Mutations in a minibinder against ribosomal protein bS6

The site on small ribosomal subunit protein bS6 from Chloroflexota poses a mixed chemical problem. Aliphatic and aromatic side chains lie among arginines and glutamates on a sheet, beside a loop with exposed backbone. A binder must cover the nonpolar surface while accommodating both signs of charge. All structures here are computed, as is every judgment that a mutation strengthens, weakens or preserves binding.

Target sequence: MHSKPGGQCGGQFSLERTLSATGGDLAISLRDYELVVILNPEIGDDLVGESLDRLQQTIATRGGEVVESNPWGRRRLAYPISRHLEGNYVVSQIKLDPGQVPGLESSLRISEDVIRHLIIRTDQ

Starting minibinder, 94 residues: GKEDKEIAEVLKSFAREIGEKNFTEKELEKVAKKILKEENISEVQKRALRRLVEIIKKFFKSKEKGMRVKIGNAIVFLELFADGTVLIFNVVEN

A model of the two together, with the target as the first chain:
């Protein structure tokens, strides 16, 4: 009559794996990346700082760190992106868990500020 | 210098010819051949484009998702997708 699992059955051996296996390794998995962002050129230069602050917050929310951000300025594009003929480039050095990269990319994809992004792994 | 401008110009022409789309190695070869046959392409430009093509061919086989390539002053950003295609992110002069 106890075919109903006590709270220990399926949940416990799965939770044991979760509780014991994942705790320590996450912190040491941060890798170095170069994040290339092309900002929408319609954003005035005086508002770029706010866009970079939002980018930093997005990365920080995912446990990452912006080590350095280098604005390259406005550059003519080799082909139009979203009908823009120029873009405002910011190249940042970041640390991020590789498991968080898809989530960061998704956040950047829906950002109104960013017309293009690229994440390049640079650890070594 | 003058050579750096020529390099950037041919690499931007290559990027423009492909445009904003993912491409295969076959498409890379097709577009590169087209540009290499143009009347006004210089030897510096031919070398630069052939060098970029060589690098992209290796990139198709890599495990890296993104790459920065510098040829002369020109910087080419590349992205490799899970379906085995590549996007030229853009070409900039530094």
């Amino acid at each position: 009559m106890h075919s109903k699992p006590g709270g220990q059955c399926g949940g416990q051996f799965s939770l044991e794996r979760t509780l014991s296996a994942t705790g320590g390794d996450l912190a040491i998995s941060l890798r170095d990346y170069e994040l290339v962002v092309i900002l929408n050129p319609e954003i005035g230069d005086d508002l770029v700082g706010e866009s970079l602050d939002r980018l930093q917050q997005t990365i920080a929310t995912r446990g990452g760190e912006v080590v350095e951000s280098n604005p390259w300025g406005r550059r003519r594009l080799a082909y139009p992106i979203s009908r823009h003929l120029e873009g405002n480039y910011v190249v940042s050095q970041i640390k991020l868990d590789p498991g968080q990269v898809p989530g960061l990319e998704s956040s950047l994809r829906i950002s109104e500020d960013v017309i293009r992004h690229l994440i390049i792994r640079t650890d070594q | 210098g003058k050579e750096d401008k020529e390099i950037a110009e041919v690499l931007k022409s290559f990027a423009r010819e492909i445009g904003e789309k993912n491409f295969t190695e076959k498409e890379l070869e097709k577009v590169a051949k087209k540009i290499l046959k143009e009347e006004n392409i210089s030897e510096v430009q031919k070398r630069a484009l052939r060098r970029l093509v060589e690098i992209i061919k290796k990139f198709f086989k890599s495990k890296e998702k993104g790459m920065r390539v510098k040829i002369g002053n020109a910087i080419v950003f590349l992205e490799l997708f899970a379906d085995g295609t590549v996007l030229i992110f853009n070409v900039v002069e530094n």

Initially, binder Phe77 and Phe89 rest on the target's sheet, while binder residues 88, 89 and 93 hydrogen-bond through backbone to target Tyr79 and Arg75. Each variant is made from, and compared with, the best design so far, called the incumbent. Mutations always refer to the binder.

(1) E79Y probably leaves the binder holding the target far less tightly. Glu79, on the second strand, packs against target Leu118 but lies near the like-charged target Glu105. Tyrosine removes that charge, yet no reliable pose emerges, perhaps because the ring does not fit. The starting design remains the incumbent.

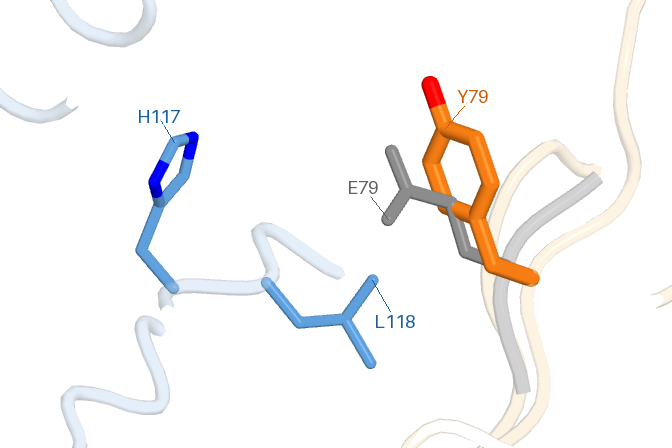
E79Y near target His117 and Leu118, with the old side chain gray, the new one orange and target residues blue. Throughout, dashed lines are the polar contacts of just the one model drawn; the discussion ignores those that don't recur across predictions.

(2) Applied to the incumbent, K70Q/F89L is predicted to favor binding. Position 70 makes no steady contact before or after. On the third strand, Leu89 keeps the backbone bond to target Tyr79 and the packing on Leu118, but gives up phenylalanine's contacts with Val36, Ile38, Arg116 and His117. Binder Arg16 gains a bond to the target's Ala78 backbone. The smaller side chain may let the binder settle differently, although neither mutation is isolated. Both are carried forward.

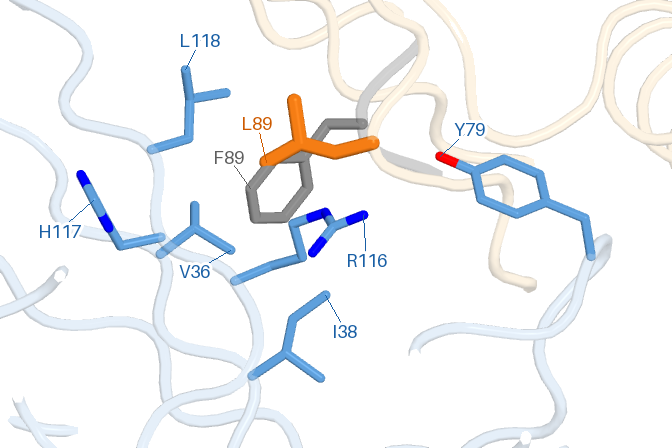
F89L with target Val36, Ile38, Tyr79, Arg116, His117 and Leu118.

(3) With F77W, affinity for the target will probably decrease. Phe77, on the second strand, lies against target Val36, Trp72, Tyr89 and Leu118. Tryptophan retains these, reaches Val91 and hydrogen-bonds to Glu34. Its bulk or polar nitrogen may carry a cost that the added contacts conceal. Phe77 stays.

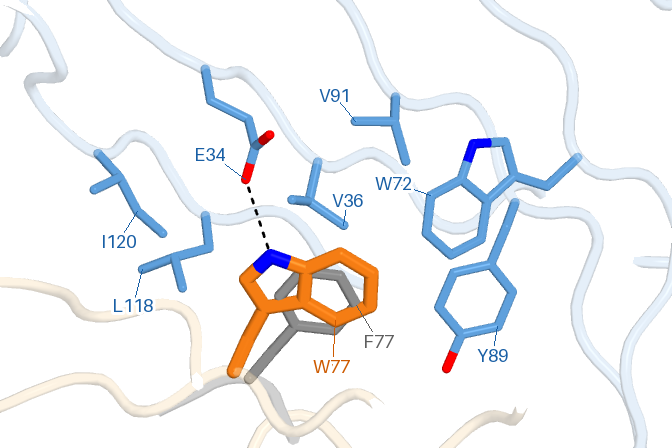
F77W among target Glu34, Val36, Trp72, Tyr89, Val91 and Leu118.

(4) Carrying E20I/M67E, the binder is expected to interact far more weakly than the incumbent. Loop residue Glu20 packs on target Tyr79 and forms a salt bridge with Arg116, while Met67 grazes target Leu118 and Ile120. The variant has no dependable pose. Either losing the bridge or placing charge beside nonpolar residues could be responsible, and both mutations are dropped.

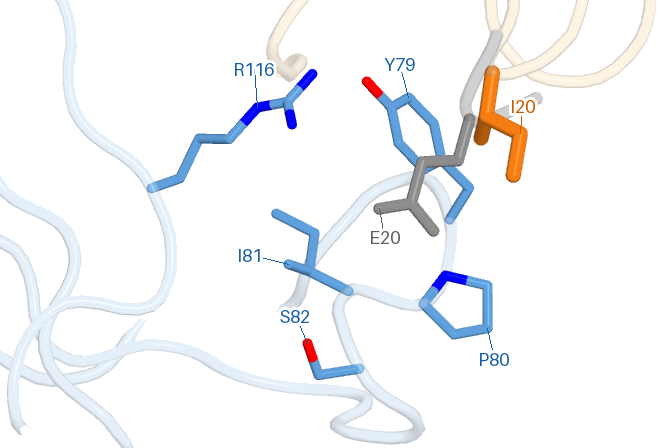
E20I beside target Tyr79, Pro80, Ile81, Ser82 and Arg116.

(5) The V92K change is predicted to hurt binding severely. Val92, on the third strand, packs against target Trp72, Arg75 and Tyr89, whereas the lysine variant cannot be placed with confidence. A positive charge plausibly suits neither this nonpolar contact nor the neighboring arginine. Valine is retained.

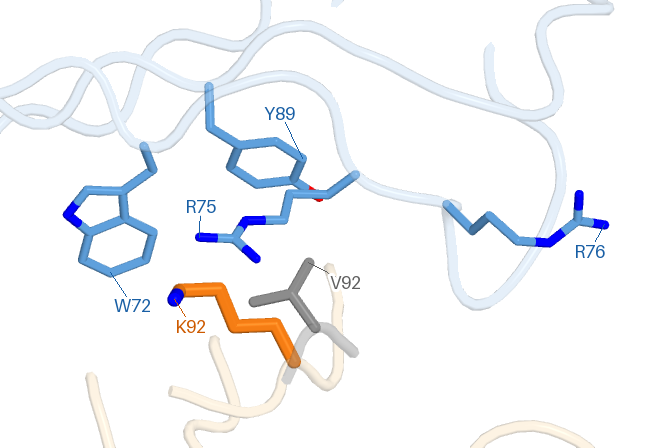
V92K near target Trp72, Arg75, Arg76 and Tyr89.

(6) With F77W/L78V, computed binding comes out far weaker than for the incumbent. Trp77 makes the same contacts as in variant 3, and position 78 only brushes target Leu118 with either side chain. Binder Arg68 loses its packing on target Trp72. Valine appears to deepen the loss seen with tryptophan alone, though its own contacts do not show why. Neither is kept.

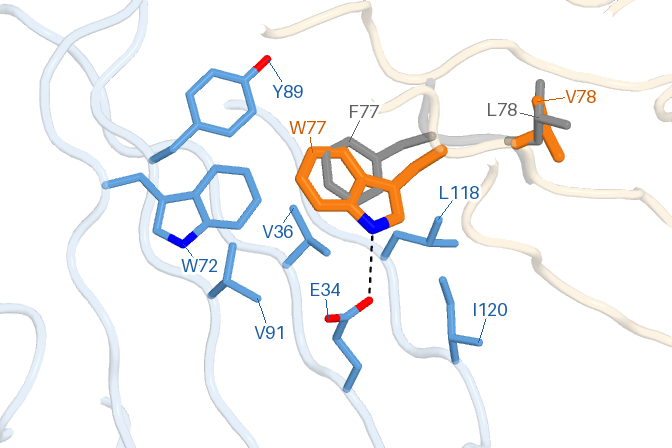
F77W/L78V with target Glu34, Val36, Trp72, Tyr89 and Leu118.

(7) A15I/E20L probably loosens the binder's hold greatly. Ala15, on the first helix, lightly touches target Ala78 and Tyr79, and leucine cannot reproduce the salt bridge from Glu20 to target Arg116. No convincing pose results. The parallel with variant 4 suggests that the acid matters, but crowding by Ile15 is also possible. The incumbent stands.

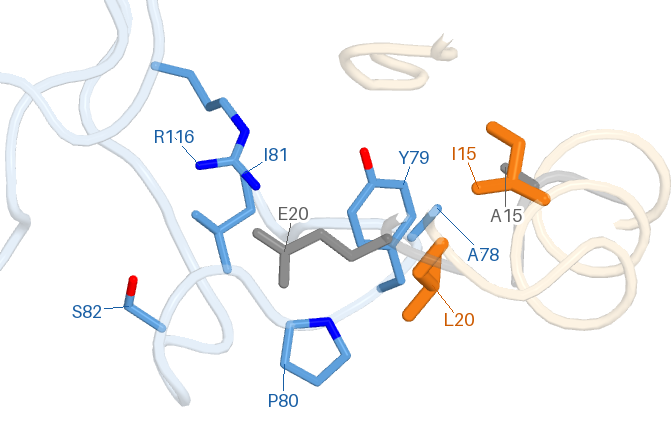
A15I/E20L laid onto the earlier design's pose, near target Ala78, Tyr79 and Arg116.

(8) Applied to the incumbent, L87Q favors binding in the model. Leu87, on the third strand, scarcely meets target Tyr79, whereas glutamine hydrogen-bonds to target Arg116. Binder Leu89 also gains packing on Arg116, while binder Lys12 and Arg16 lose contact with target Ala78. An amide suits an arginine neighbor, but with several contacts shifting, the new bond need not explain the gain. Gln87 is carried forward.

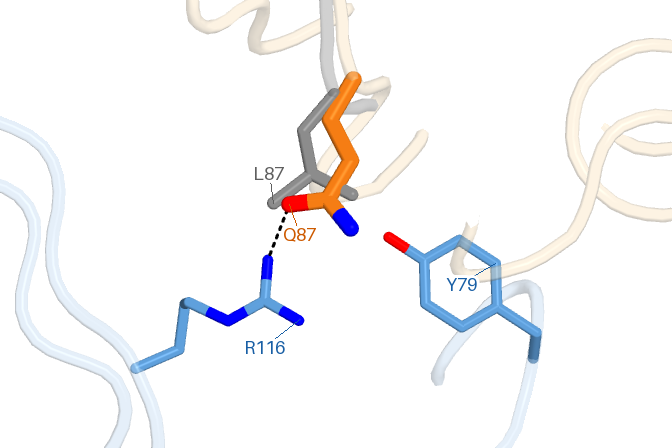
L87Q beside target Tyr79 and Arg116.

(9) With R68N, affinity will probably fall sharply. Arg68, on the first strand, forms a salt bridge with target Glu34 and packs on Trp72. Asparagine hydrogen-bonds to Glu34 and touches Ile120 instead, and binder residues 87 and 89 lose contact with target Arg116. A short, neutral amide seems a poor substitute for the charge pair. Arg68 stays.

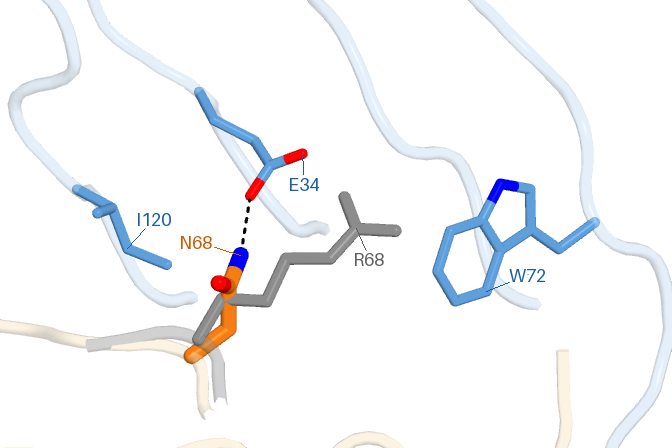
R68N with target Glu34, Trp72 and Ile120.

(10) Carrying F77Y/E93D, the binder forms a much weaker predicted interaction than the incumbent. Tyr77 preserves phenylalanine's packing and hydrogen-bonds to target Glu34, while Asp93 keeps the backbone bond to target Arg75. Binder Arg68 again loses contact with target Trp72. A polar ring may disturb this corner of the interface, but the shortened acid could also contribute. Both mutations are discarded.

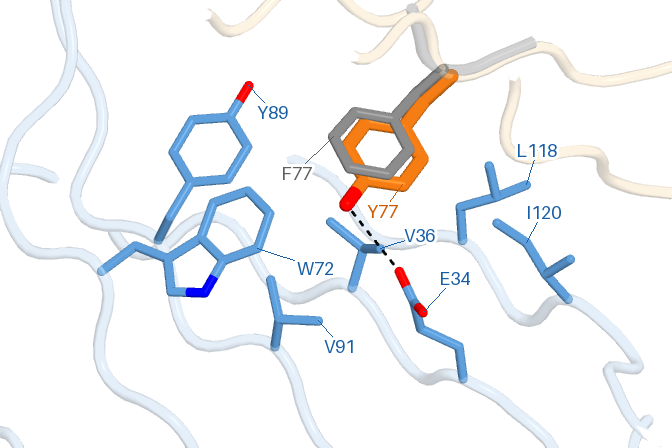
F77Y among target Glu34, Val36, Trp72, Leu118 and Ile120.

(11) The N90D change is expected to help binding. Like asparagine, this third-strand aspartate packs on target Leu77 and hydrogen-bonds to Tyr89 and the Ala78 backbone. It loses a bond to the Arg76 backbone but adds packing on Tyr89. Binder Arg16 regains its bond to target Ala78, while Gln87 loses its bond to target Arg116. The carboxylate may be a better hydrogen-bond acceptor here. Asp90 joins the incumbent.

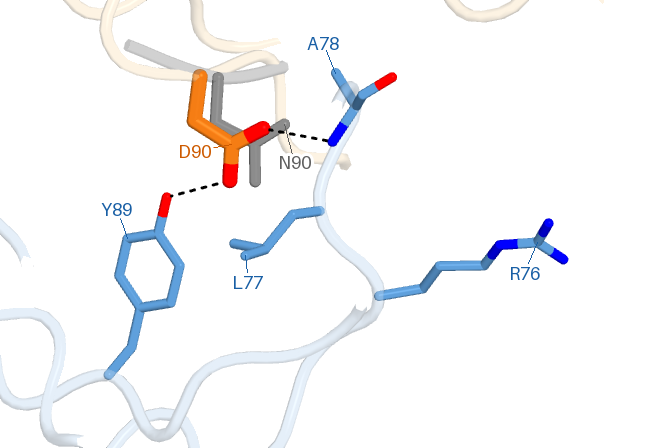
N90D with target Arg76, Leu77, Ala78 and Tyr89.

(12) With L78D, modelled binding comes out about equal to the incumbent's. Either side chain on this second-strand position only skims target Leu118, which may explain why a charge is tolerated. Leu78 is retained.

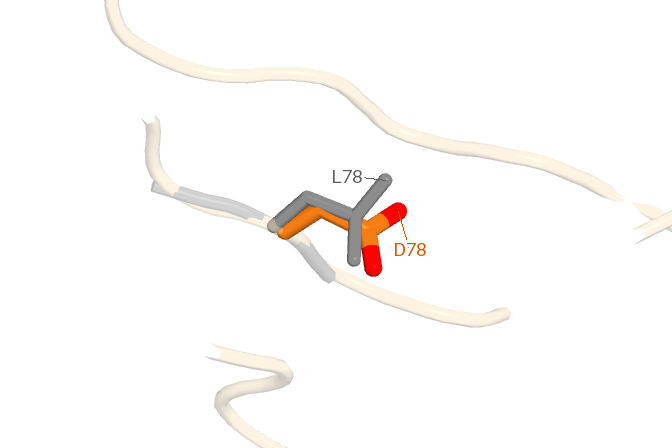
L78D, with no target residue close enough to be drawn.

(13) Q87L probably leaves binding about as tight as before. In the Asp90 background, Gln87 makes only glancing contact with target Tyr79 and Arg116, and leucine does likewise. The advantage of glutamine in variant 8 therefore appears to depend on context. Gln87 stays.

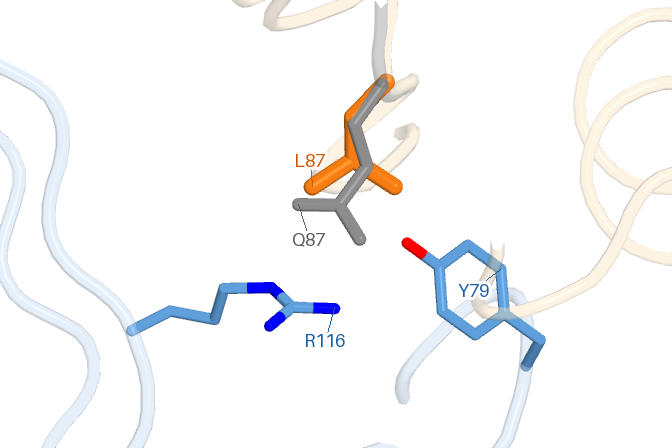
Q87L beside target Tyr79 and Arg116.

(14) Applied to the incumbent, R16K is predicted to be neutral. Arg16, on the first helix, hydrogen-bonds to the target's Ala78 backbone, whereas lysine merely grazes Ala78 and Tyr79. That bond seems dispensable, or is offset as binder Gln87 recovers its bond to target Arg116. Arg16 is kept.

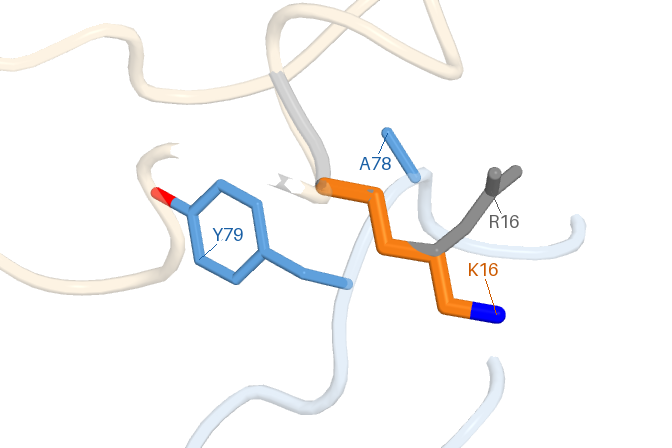
R16K near target Ala78 and Tyr79.

(15) With V92L, affinity will probably stay put. Val92 now packs only on target Tyr89, and leucine extends to Trp72 and Arg75 as well. Set against variant 5, this suggests that the position accepts extra nonpolar bulk more readily than positive charge. The incumbent is unchanged.

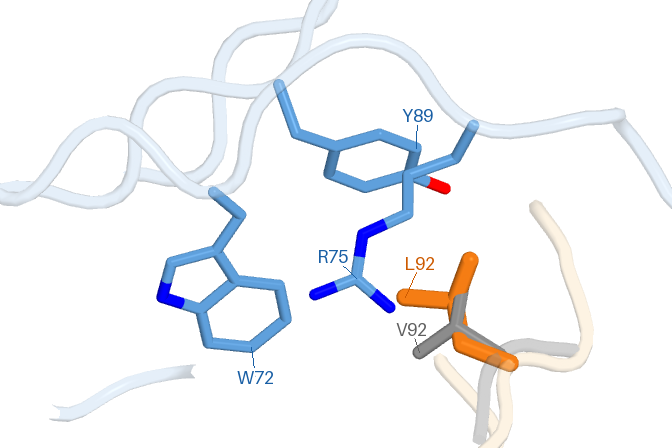
V92L against target Trp72, Arg75 and Tyr89.

(16) Carrying R68Y, the binder is expected to interact more weakly than the incumbent. Tyrosine trades the salt bridge with target Glu34 for packing on Ile120. As in variant 9, that contact apparently cannot make up for the missing positive charge. Arg68 remains.

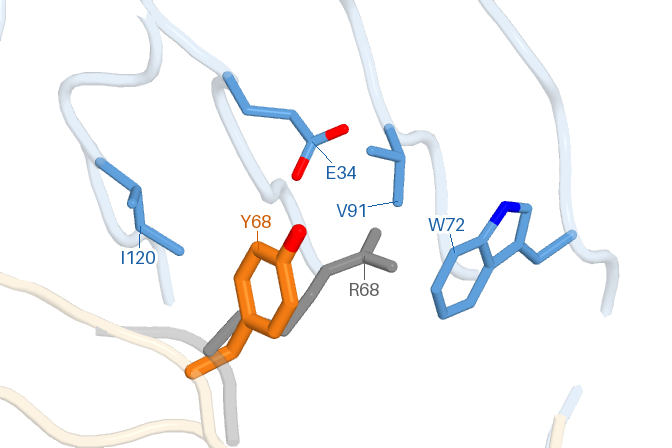
R68Y with target Glu34, Trp72, Val91 and Ile120.

(17) The Q87M change is neutral for computed binding. Methionine, like glutamine, hardly reaches target Tyr79 and Arg116, consistent with a permissive position at the rim of the interface. It is not adopted.

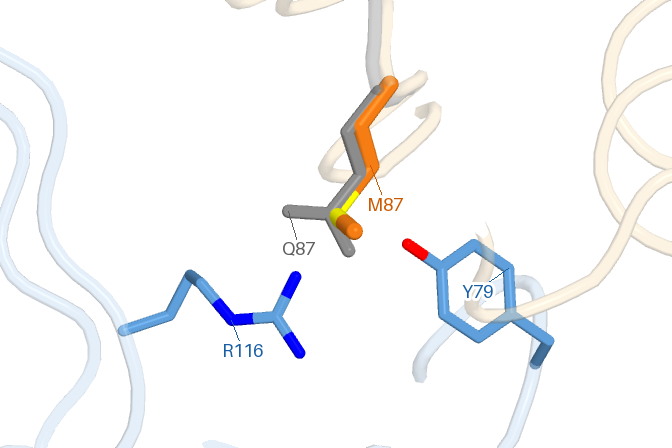
Q87M beside target Tyr79 and Arg116.

The best design overall is variant 11, carrying K70Q/L87Q/F89L/N90D. It is predicted to bind far better than the starting design, through a confidently modelled interface.

Final sequence: GKEDKEIAEVLKSFAREIGEKNFTEKELEKVAKKILKEENISEVQKRALRRLVEIIKKFFKSKEKGMRVQIGNAIVFLELFADGTVQILDVVEN

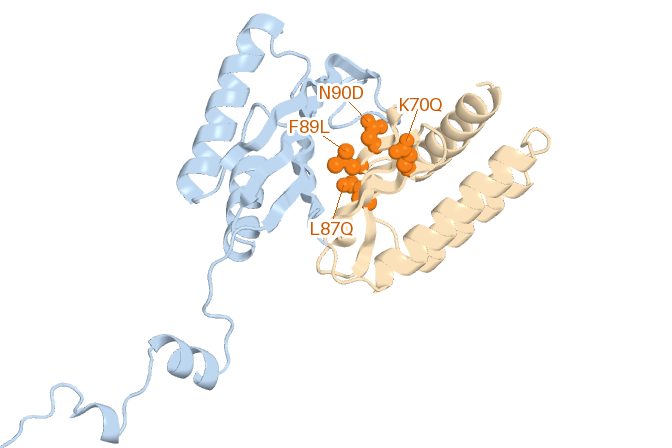
The final complex, with the target pale blue, the binder pale orange and side chains that differ from the start shown as orange spheres.

For this target, the predictions favor a nonpolar center flanked by complementary charges. Binder Phe77 covers target Val36, Trp72, Leu118 and Ile120, with Leu89 against Ile38 and Arg116. Binder Arg68 pairs with target Glu34, and binder Glu20 with target Arg116, although Glu20 is only ever replaced alongside another mutation. The third strand holds target Arg75 and Tyr79 through backbone bonds, with aspartate preferred over asparagine at position 90 for bonding to target Ala78 and Tyr89. Position 92 accepts valine or leucine, and positions 16, 78 and 87 tolerate the substitutions tried in the final background.

The predictions disfavor neutral replacements for Arg68, lysine at 92, tyrosine at 79, and variants with an aliphatic residue at 20 or a larger, more polar ring at 77. Extra contacts alone are no guarantee of better predicted binding.